# Mutating a minibinder against an AprI/Inh family metalloprotease inhibitor

The target is an AprI/Inh family metalloprotease inhibitor from an unclassified Brevundimonas.

Target sequence: MTTSASTPSQAVPQDAVGLWRISIAGDARGCLLALNLNAANGGYGLLLEDCRLPELSKARSWRMTPSGLELRDEGGAVLTRLGRQTVDAYRAEGGGPAYLMARAPLT

Starting binder sequence: NNSSEPSVDELLASYELLPEQALEAMESTGVSRRAMRKIFLKLRQDQRRTLKKREDEMTEEERERLEEAEELWREVIAELQ

Folding the sequences together gives this model.
């Protein structure tokens, strides 16, 4: 039996489905974020609960791009772009808040 | 309608994992159980709606997978009380 080697590739939307916790580094409080695969605003839908991050409370959709995962507001504007650290962790890139998005539960 | 849309199999695979994710998330600290219950119930509702729209694309095996996932969800919802 010959197996084709799985070529590592950029994350696909399915890899990000499910529950995440997003916070600012150094702050234990944040938002619960659920990413789904429902079509929304040129990307996919999301849900927020118990959000203590005012700017991210505006998030309404998400999209996977070659440079990372984008969270977008109702108008489609990018609120933050998160770079993949592992399949289960993303980190904000750039000069804005230092968001950390990790799978929940995280032990 | 575009080439990046997930397949029914991919949608089912992600949906099947959500009940276990919800149970594991109940062990998380720093987040209320009410918020956790609310977000998982809404996530289930959203994903289930997407699957139901594509039900005519499902094989019998895929329909059985969906039903099994619904049974797991009913159990998890009771635990999320």

All structures and effects on binding described here are computed, not measured.

## S3N/K38R

The binder's S3, in the N-terminal loop, has no steady contact, while K38 in helix 2 forms a salt bridge with target E49. What does S3N/K38R do?

Prediction: Predicted binding is improved, and this becomes the best design so far. N3 rests against target Y44 and R38 keeps the bridge, though binder K42 leaves target L47. The added loop contact may help, but this candidate cannot separate the two mutations.

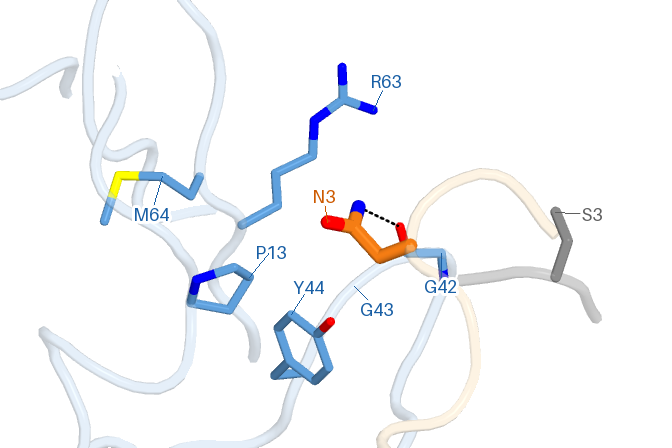
S3N near target Y44, R63 and M64, with the old binder overlaid on the new pose (old side chain gray, new orange, target residues blue). The close-ups each come from a single predicted structure, whose polar contacts are dashed; the discussion ignores those that don't recur across predictions.

## N2F/E27W/I39E

Binder N2 and E27 (helix 1) lack steady contacts, whereas I39 in helix 2 nestles among target L19, L32, A34, L47 and their neighbors. How does N2F/E27W/I39E fare?

Prediction: Predicted affinity falls sharply, and the candidate is dropped. No reliable bound arrangement emerges. Burying a charge in a hydrophobic patch is the likeliest cause, although I39E is not tested alone.

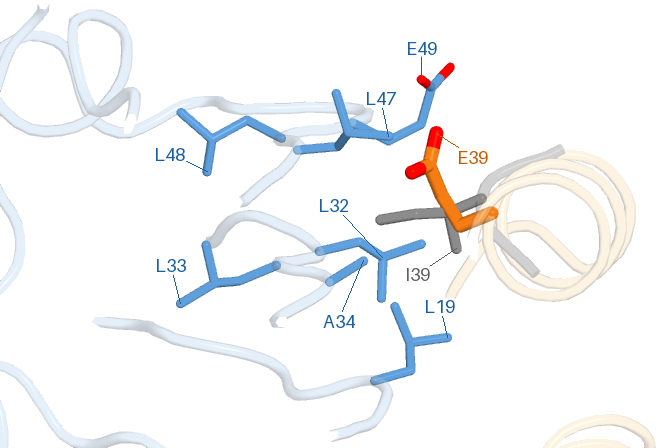
I39E with target L19, L32, A34 and L47.

## N2D/R38Q/K42N

In helix 2, R38 and K42 both pair with target E49, while binder N2 has no steady partner. What follows from N2D/R38Q/K42N?

Prediction: Predicted binding is reduced, so none is kept. Q38 still meets E49, but D2 and N42 only graze the target. Neutral amides cannot form salt bridges, which probably contributes to the loss.

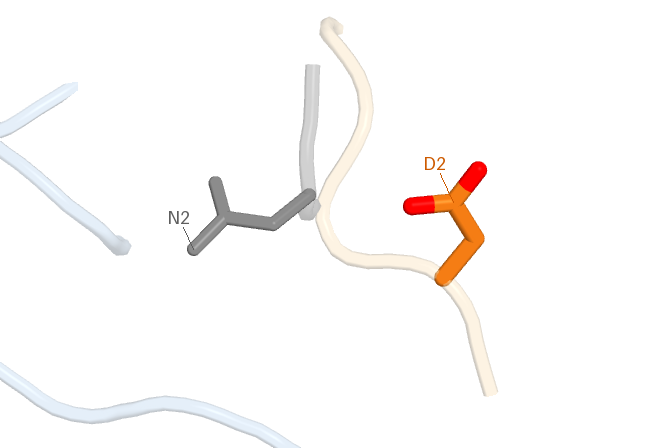
N2D, with the old binder overlaid on the new pose and no target residue near enough to draw.

## K42F

Binder K42 offers a positive charge to target E49. What if K42F puts an aromatic ring there?

Prediction: There is a large fall in predicted affinity, and lysine stays. F42 lies against target A34, N36, L46 and L47, but the bridge is gone, the binder shifts, and contacts with target L33, L37 and D50 are lost. The added hydrophobic contact apparently cannot repay those costs.

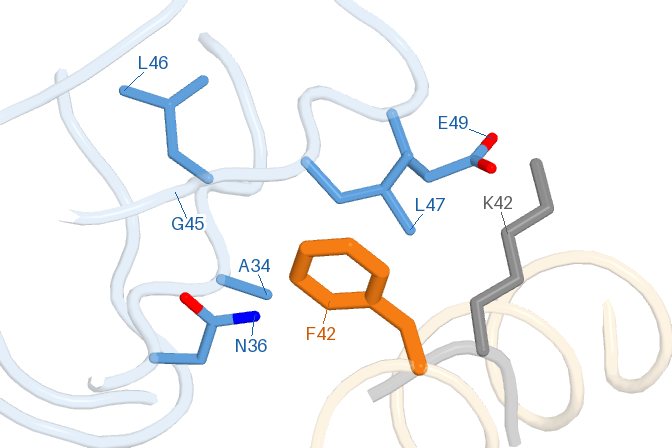
K42F with target A34, N36, L46, L47 and E49.

## P6E/Q21R/F40L

The binder's loop residue P6 touches target L37, Q21 in helix 1 skims target V17 to L19 and R103, and F40 in helix 2 leans on L19. How does P6E/Q21R/F40L compare?

Prediction: Predicted binding is essentially unchanged, and the mutations are not adopted. In a shifted pose, E6 and R21 hydrogen-bond to the backbones of target A39 and V17, respectively. However, R21 sits near the like charge of R103 and L40 hardly reaches L19, so gains and losses may cancel.

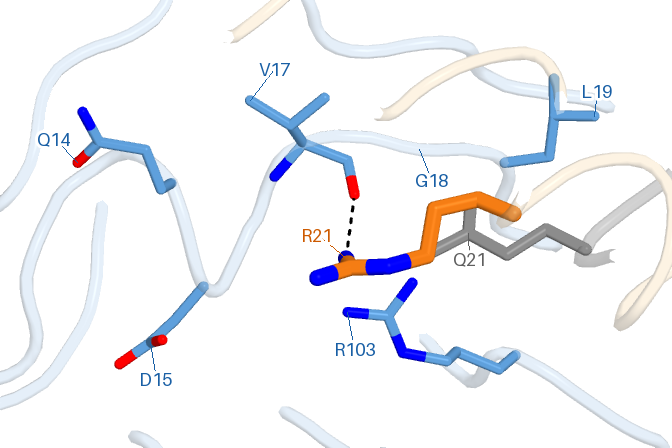
Q21R with target V17, G18 and R103.

## L11T/A25R

In helix 1, L11 presses on target L37, and A25 lightly brushes target L19 and A104. What is the effect of L11T/A25R?

Prediction: Predicted affinity falls, and the pair is set aside. R25 gains a salt bridge with target D88 and a hydrogen bond to the A104 backbone, but approaches the target's positive R103. T11 scarcely meets L37. Repulsion and poorer hydrophobic contact could each contribute.

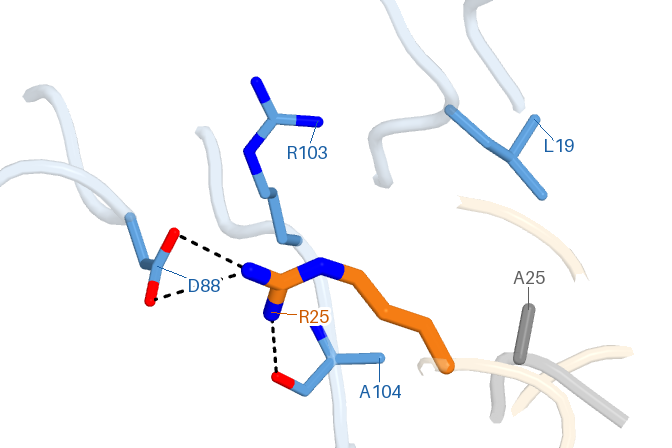
A25R with target L19, D88, R103 and A104.

## R38Y/Q47K

Along helix 2, R38 bridges to target E49 and Q47 rests on target N36. Where does R38Y/Q47K lead?

Prediction: Predicted binding is greatly reduced, and neither mutation is kept. The binder cannot be placed with confidence, so no contacts explain the result. Losing the charge that faces E49 is one plausible cause.

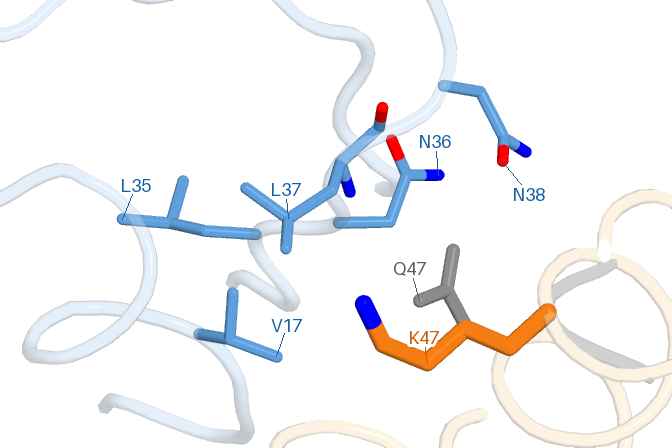
Q47K overlaid on the earlier design's pose, near target N36, L37 and N38.

## S4G/L17E/K42R

The binder's loop residue S4 grazes target Y44, L17 in helix 1 has no steady contact, and K42 pairs with target E49. What does S4G/L17E/K42R bring?

Prediction: Predicted affinity rises, and all three join the best design so far. G4 forms a backbone hydrogen bond with Y44. R42 keeps the bridge while reaching target L47 and the backbone of target L48, and E17 finds no steady partner. Glycine's flexibility and arginine's reach may both help, but neither is isolated.

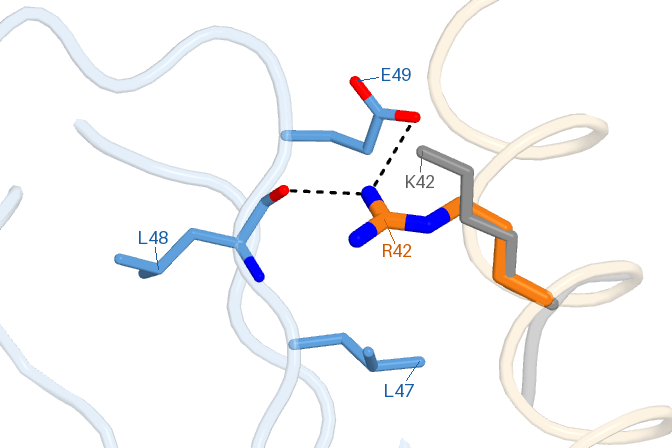
K42R with target L47, L48 and E49.

## N3S

Binder N3 now lies against target Y44, R63 and M64, with hydrogen bonds to Y44 and M64. What happens when N3S restores the original serine?

Prediction: Predicted affinity falls steeply, so asparagine remains. S3 holds no steady contact, binder G4 loses its bond to Y44, and binder N1 leaves target T65. This suggests that asparagine anchors the surrounding loop.

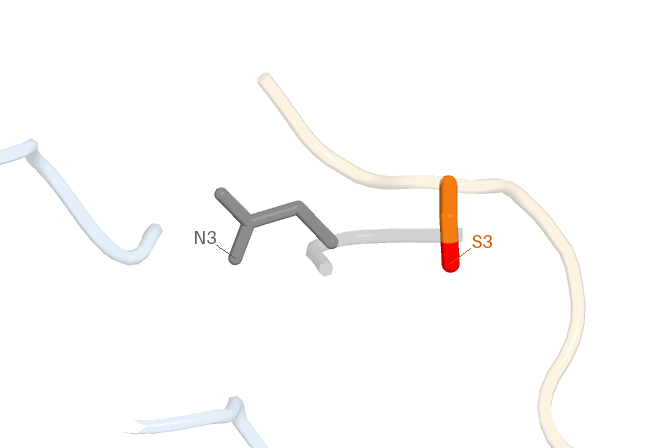
N3S, with the old binder overlaid on the new pose and no target residue within drawing range.

## A35M/R38H

In helix 2, A35 sits against target D50, and R38 pairs with target E49. How does the design respond to A35M/R38H?

Prediction: The candidate is discarded, as predicted binding is much reduced. M35 meets E49 instead of D50, H38 trades the salt bridge for a hydrogen bond, and binder I39 loses target L33 and A34. Methionine's bulk, histidine's largely neutral ring, or both may unsettle the helix.

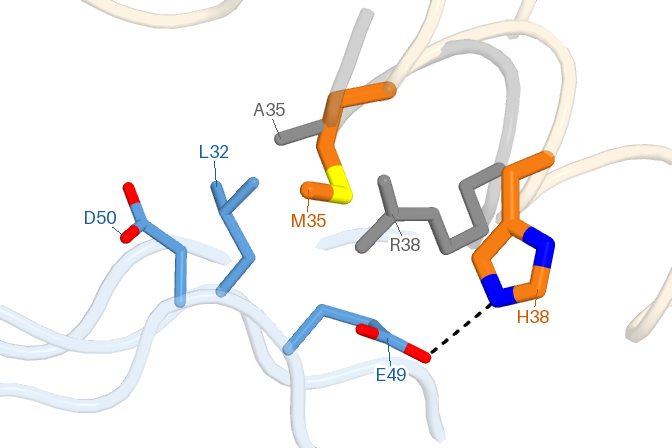
A35M/R38H with target L32, E49 and D50.

## N3P/D46S

Binder N3 engages target Y44, R63 and M64, while D46 in helix 2 has a backbone hydrogen bond with target N38. What comes of N3P/D46S?

Prediction: Predicted binding is reduced, and both are left behind. S46 hydrogen-bonds to target N36 and N38, but P3 has no lasting contact. Proline lacks both a backbone NH and a side-chain amide, a loss that probably outweighs anything serine adds.

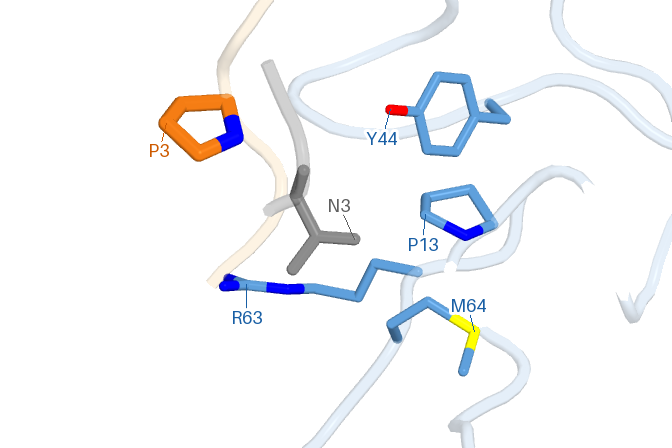
N3P with target P13, Y44, R63 and M64.

## S14M/Q21S

On helix 1, S14 touches target V17, and Q21 only skims the surface around target G18. What does S14M/Q21S change?

Prediction: Predicted affinity falls, leaving the best design so far in place. M14 spans target V17 and L37, S21 just brushes target L106, and binder N1 leaves target T65. These contacts do not clearly explain the decline.

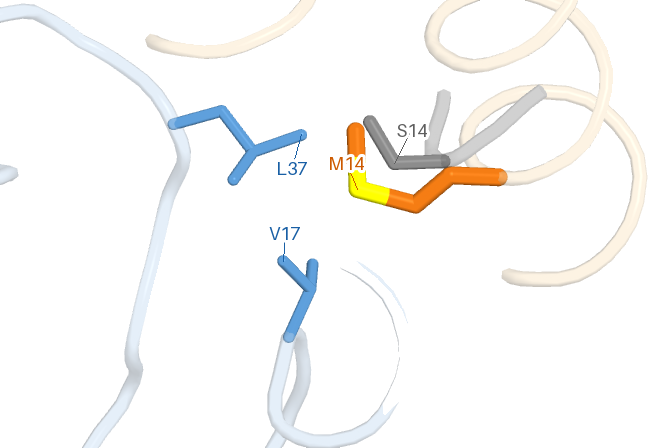
S14M with target V17 and L37.

## S14E/Q47M

Binder S14 and Q47 rest on target V17 and N36, respectively. How does S14E/Q47M turn out?

Prediction: Predicted binding is strongly reduced, and the pair is dropped. E14 meets target Q14 instead of V17, M47 has no steady partner, and binder N3 loses packing with target Y44 and R63. A charge may be unwelcome beside V17, or N36 may prefer a polar neighbor.

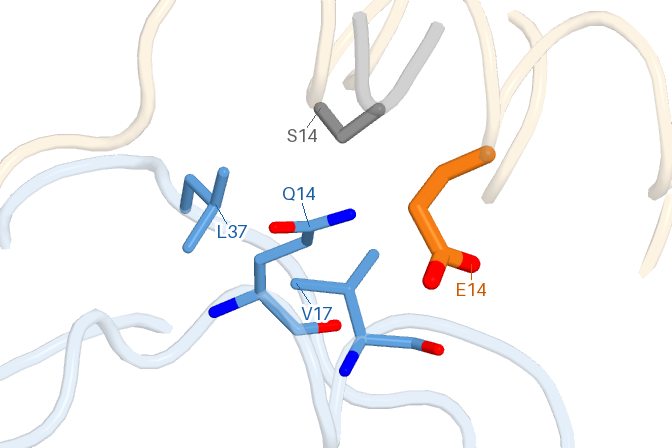
S14E with target Q14, V17 and L37.

## N3D

Binder N3 holds a neutral amide against target Y44, R63 and M64. What if N3D substitutes a similarly shaped acid?

Prediction: Predicted affinity falls by a wide margin, and N3 is retained. D3 keeps only the backbone bond to Y44, while binder G4 loses its own. Shape alone seems insufficient: aspartate adds a charge and lacks the amide's hydrogen-bond donor, which may be what holds the M64 backbone.

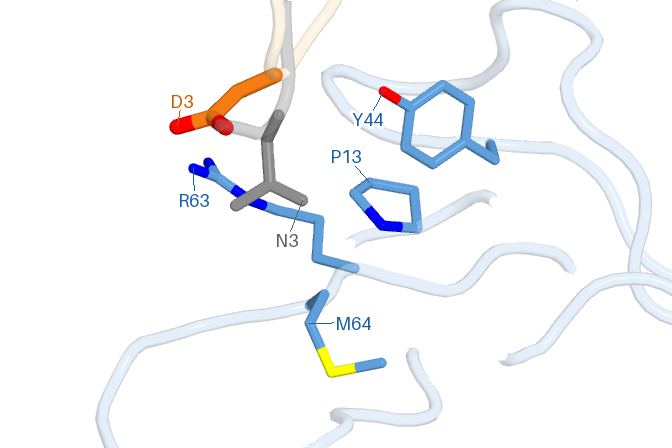
N3D with target P13, Y44, R63 and M64.

## N2L/A25V

Binder N2 makes glancing contact with target P13 and Y44, as binder A25 does with target L19 and A104. What results from N2L/A25V?

Prediction: Predicted binding is about unchanged, so neither is carried forward. L2 settles against target Q10, M64, T65 and P66, and V25 against L19, while binder N1 leaves T65. The contacts leave it unclear why the extra packing brings no benefit.

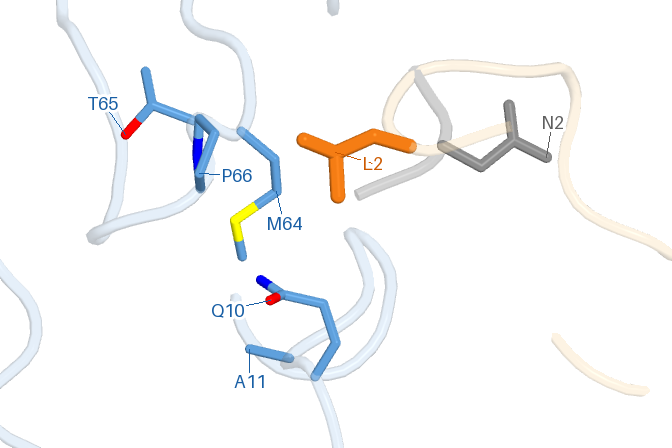
N2L with target Q10, M64, T65 and P66.

## N2P

At the binder's N-terminus, N2 still only brushes target P13 and Y44. How does N2P fare?

Prediction: Predicted affinity rises, making this the best design so far. P2 merely grazes target P13, Y44 and M64, and binder N1 leaves target T65, so contacts do not account for the gain. Proline may restrict the loop to a shape that positions binder N3.

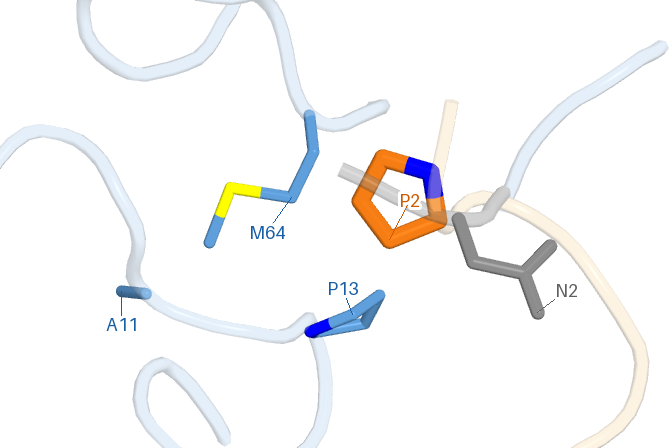
N2P with target A11, P13 and M64.

## E24K/M36H

E24 in helix 1 has no steady contact, and M36 in helix 2 lies on target L19. What does E24K/M36H do?

Prediction: Predicted binding is reduced, and the mutations are not kept. K24 likewise finds no partner, and H36 touches target L32 instead of L19. A polar ring probably suits this hydrophobic patch less well, though the charge reversal could also matter.

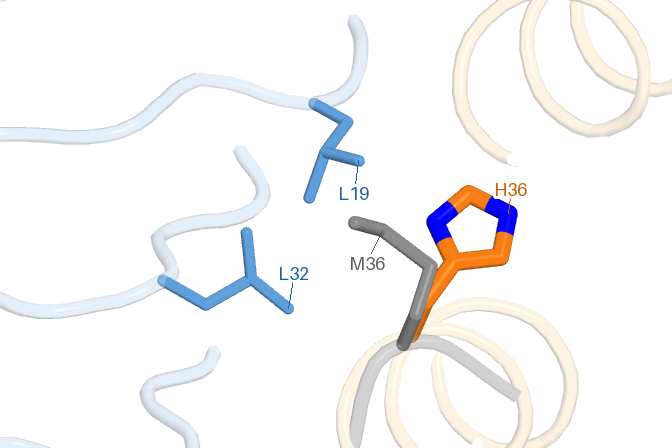
M36H with target L19 and L32.

## What does this target want from a binder?

The best design overall carries N2P/S3N/S4G/L17E/K38R/K42R. Its predicted binding is greatly improved over the start, and its interface is modelled with confidence.

Final binder sequence: NPNGEPSVDELLASYEELPEQALEAMESTGVSRRAMRRIFLRLRQDQRRTLKKREDEMTEEERERLEEAEELWREVIAELQ

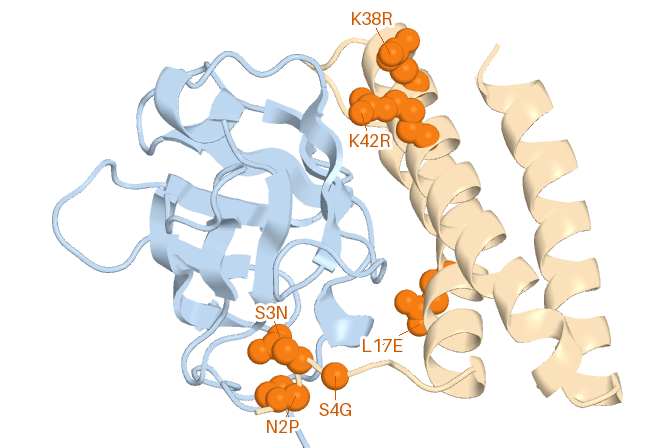
The final complex, with the target pale blue, the binder pale orange and side chains that differ from the start as orange spheres.

The predictions favor a hydrophobic face on helix 2, where M36, I39, F40 and L43 cover the patch around target L19, L32 and A34. Beside it, they favor long, positive side chains at binder positions 38 and 42, facing target E49. Farther along, the binder's polar D46, Q47 and T50 meet target N36 and N38, while L11 and the small S14 in helix 1 rest on target L37 and V17.

In the N-terminal loop, single mutations support asparagine at position 3, against target Y44, R63 and M64, and proline at position 2. Glycine at position 4 adds a backbone bond, though its own contribution is untested.

The predictions argue most directly against serine or aspartate at binder position 3 and phenylalanine at 42. Less certainly, because the mutations come in groups, they disfavor charged or polar residues on the hydrophobic face, loss of the positive charge at 38, and larger side chains at 14.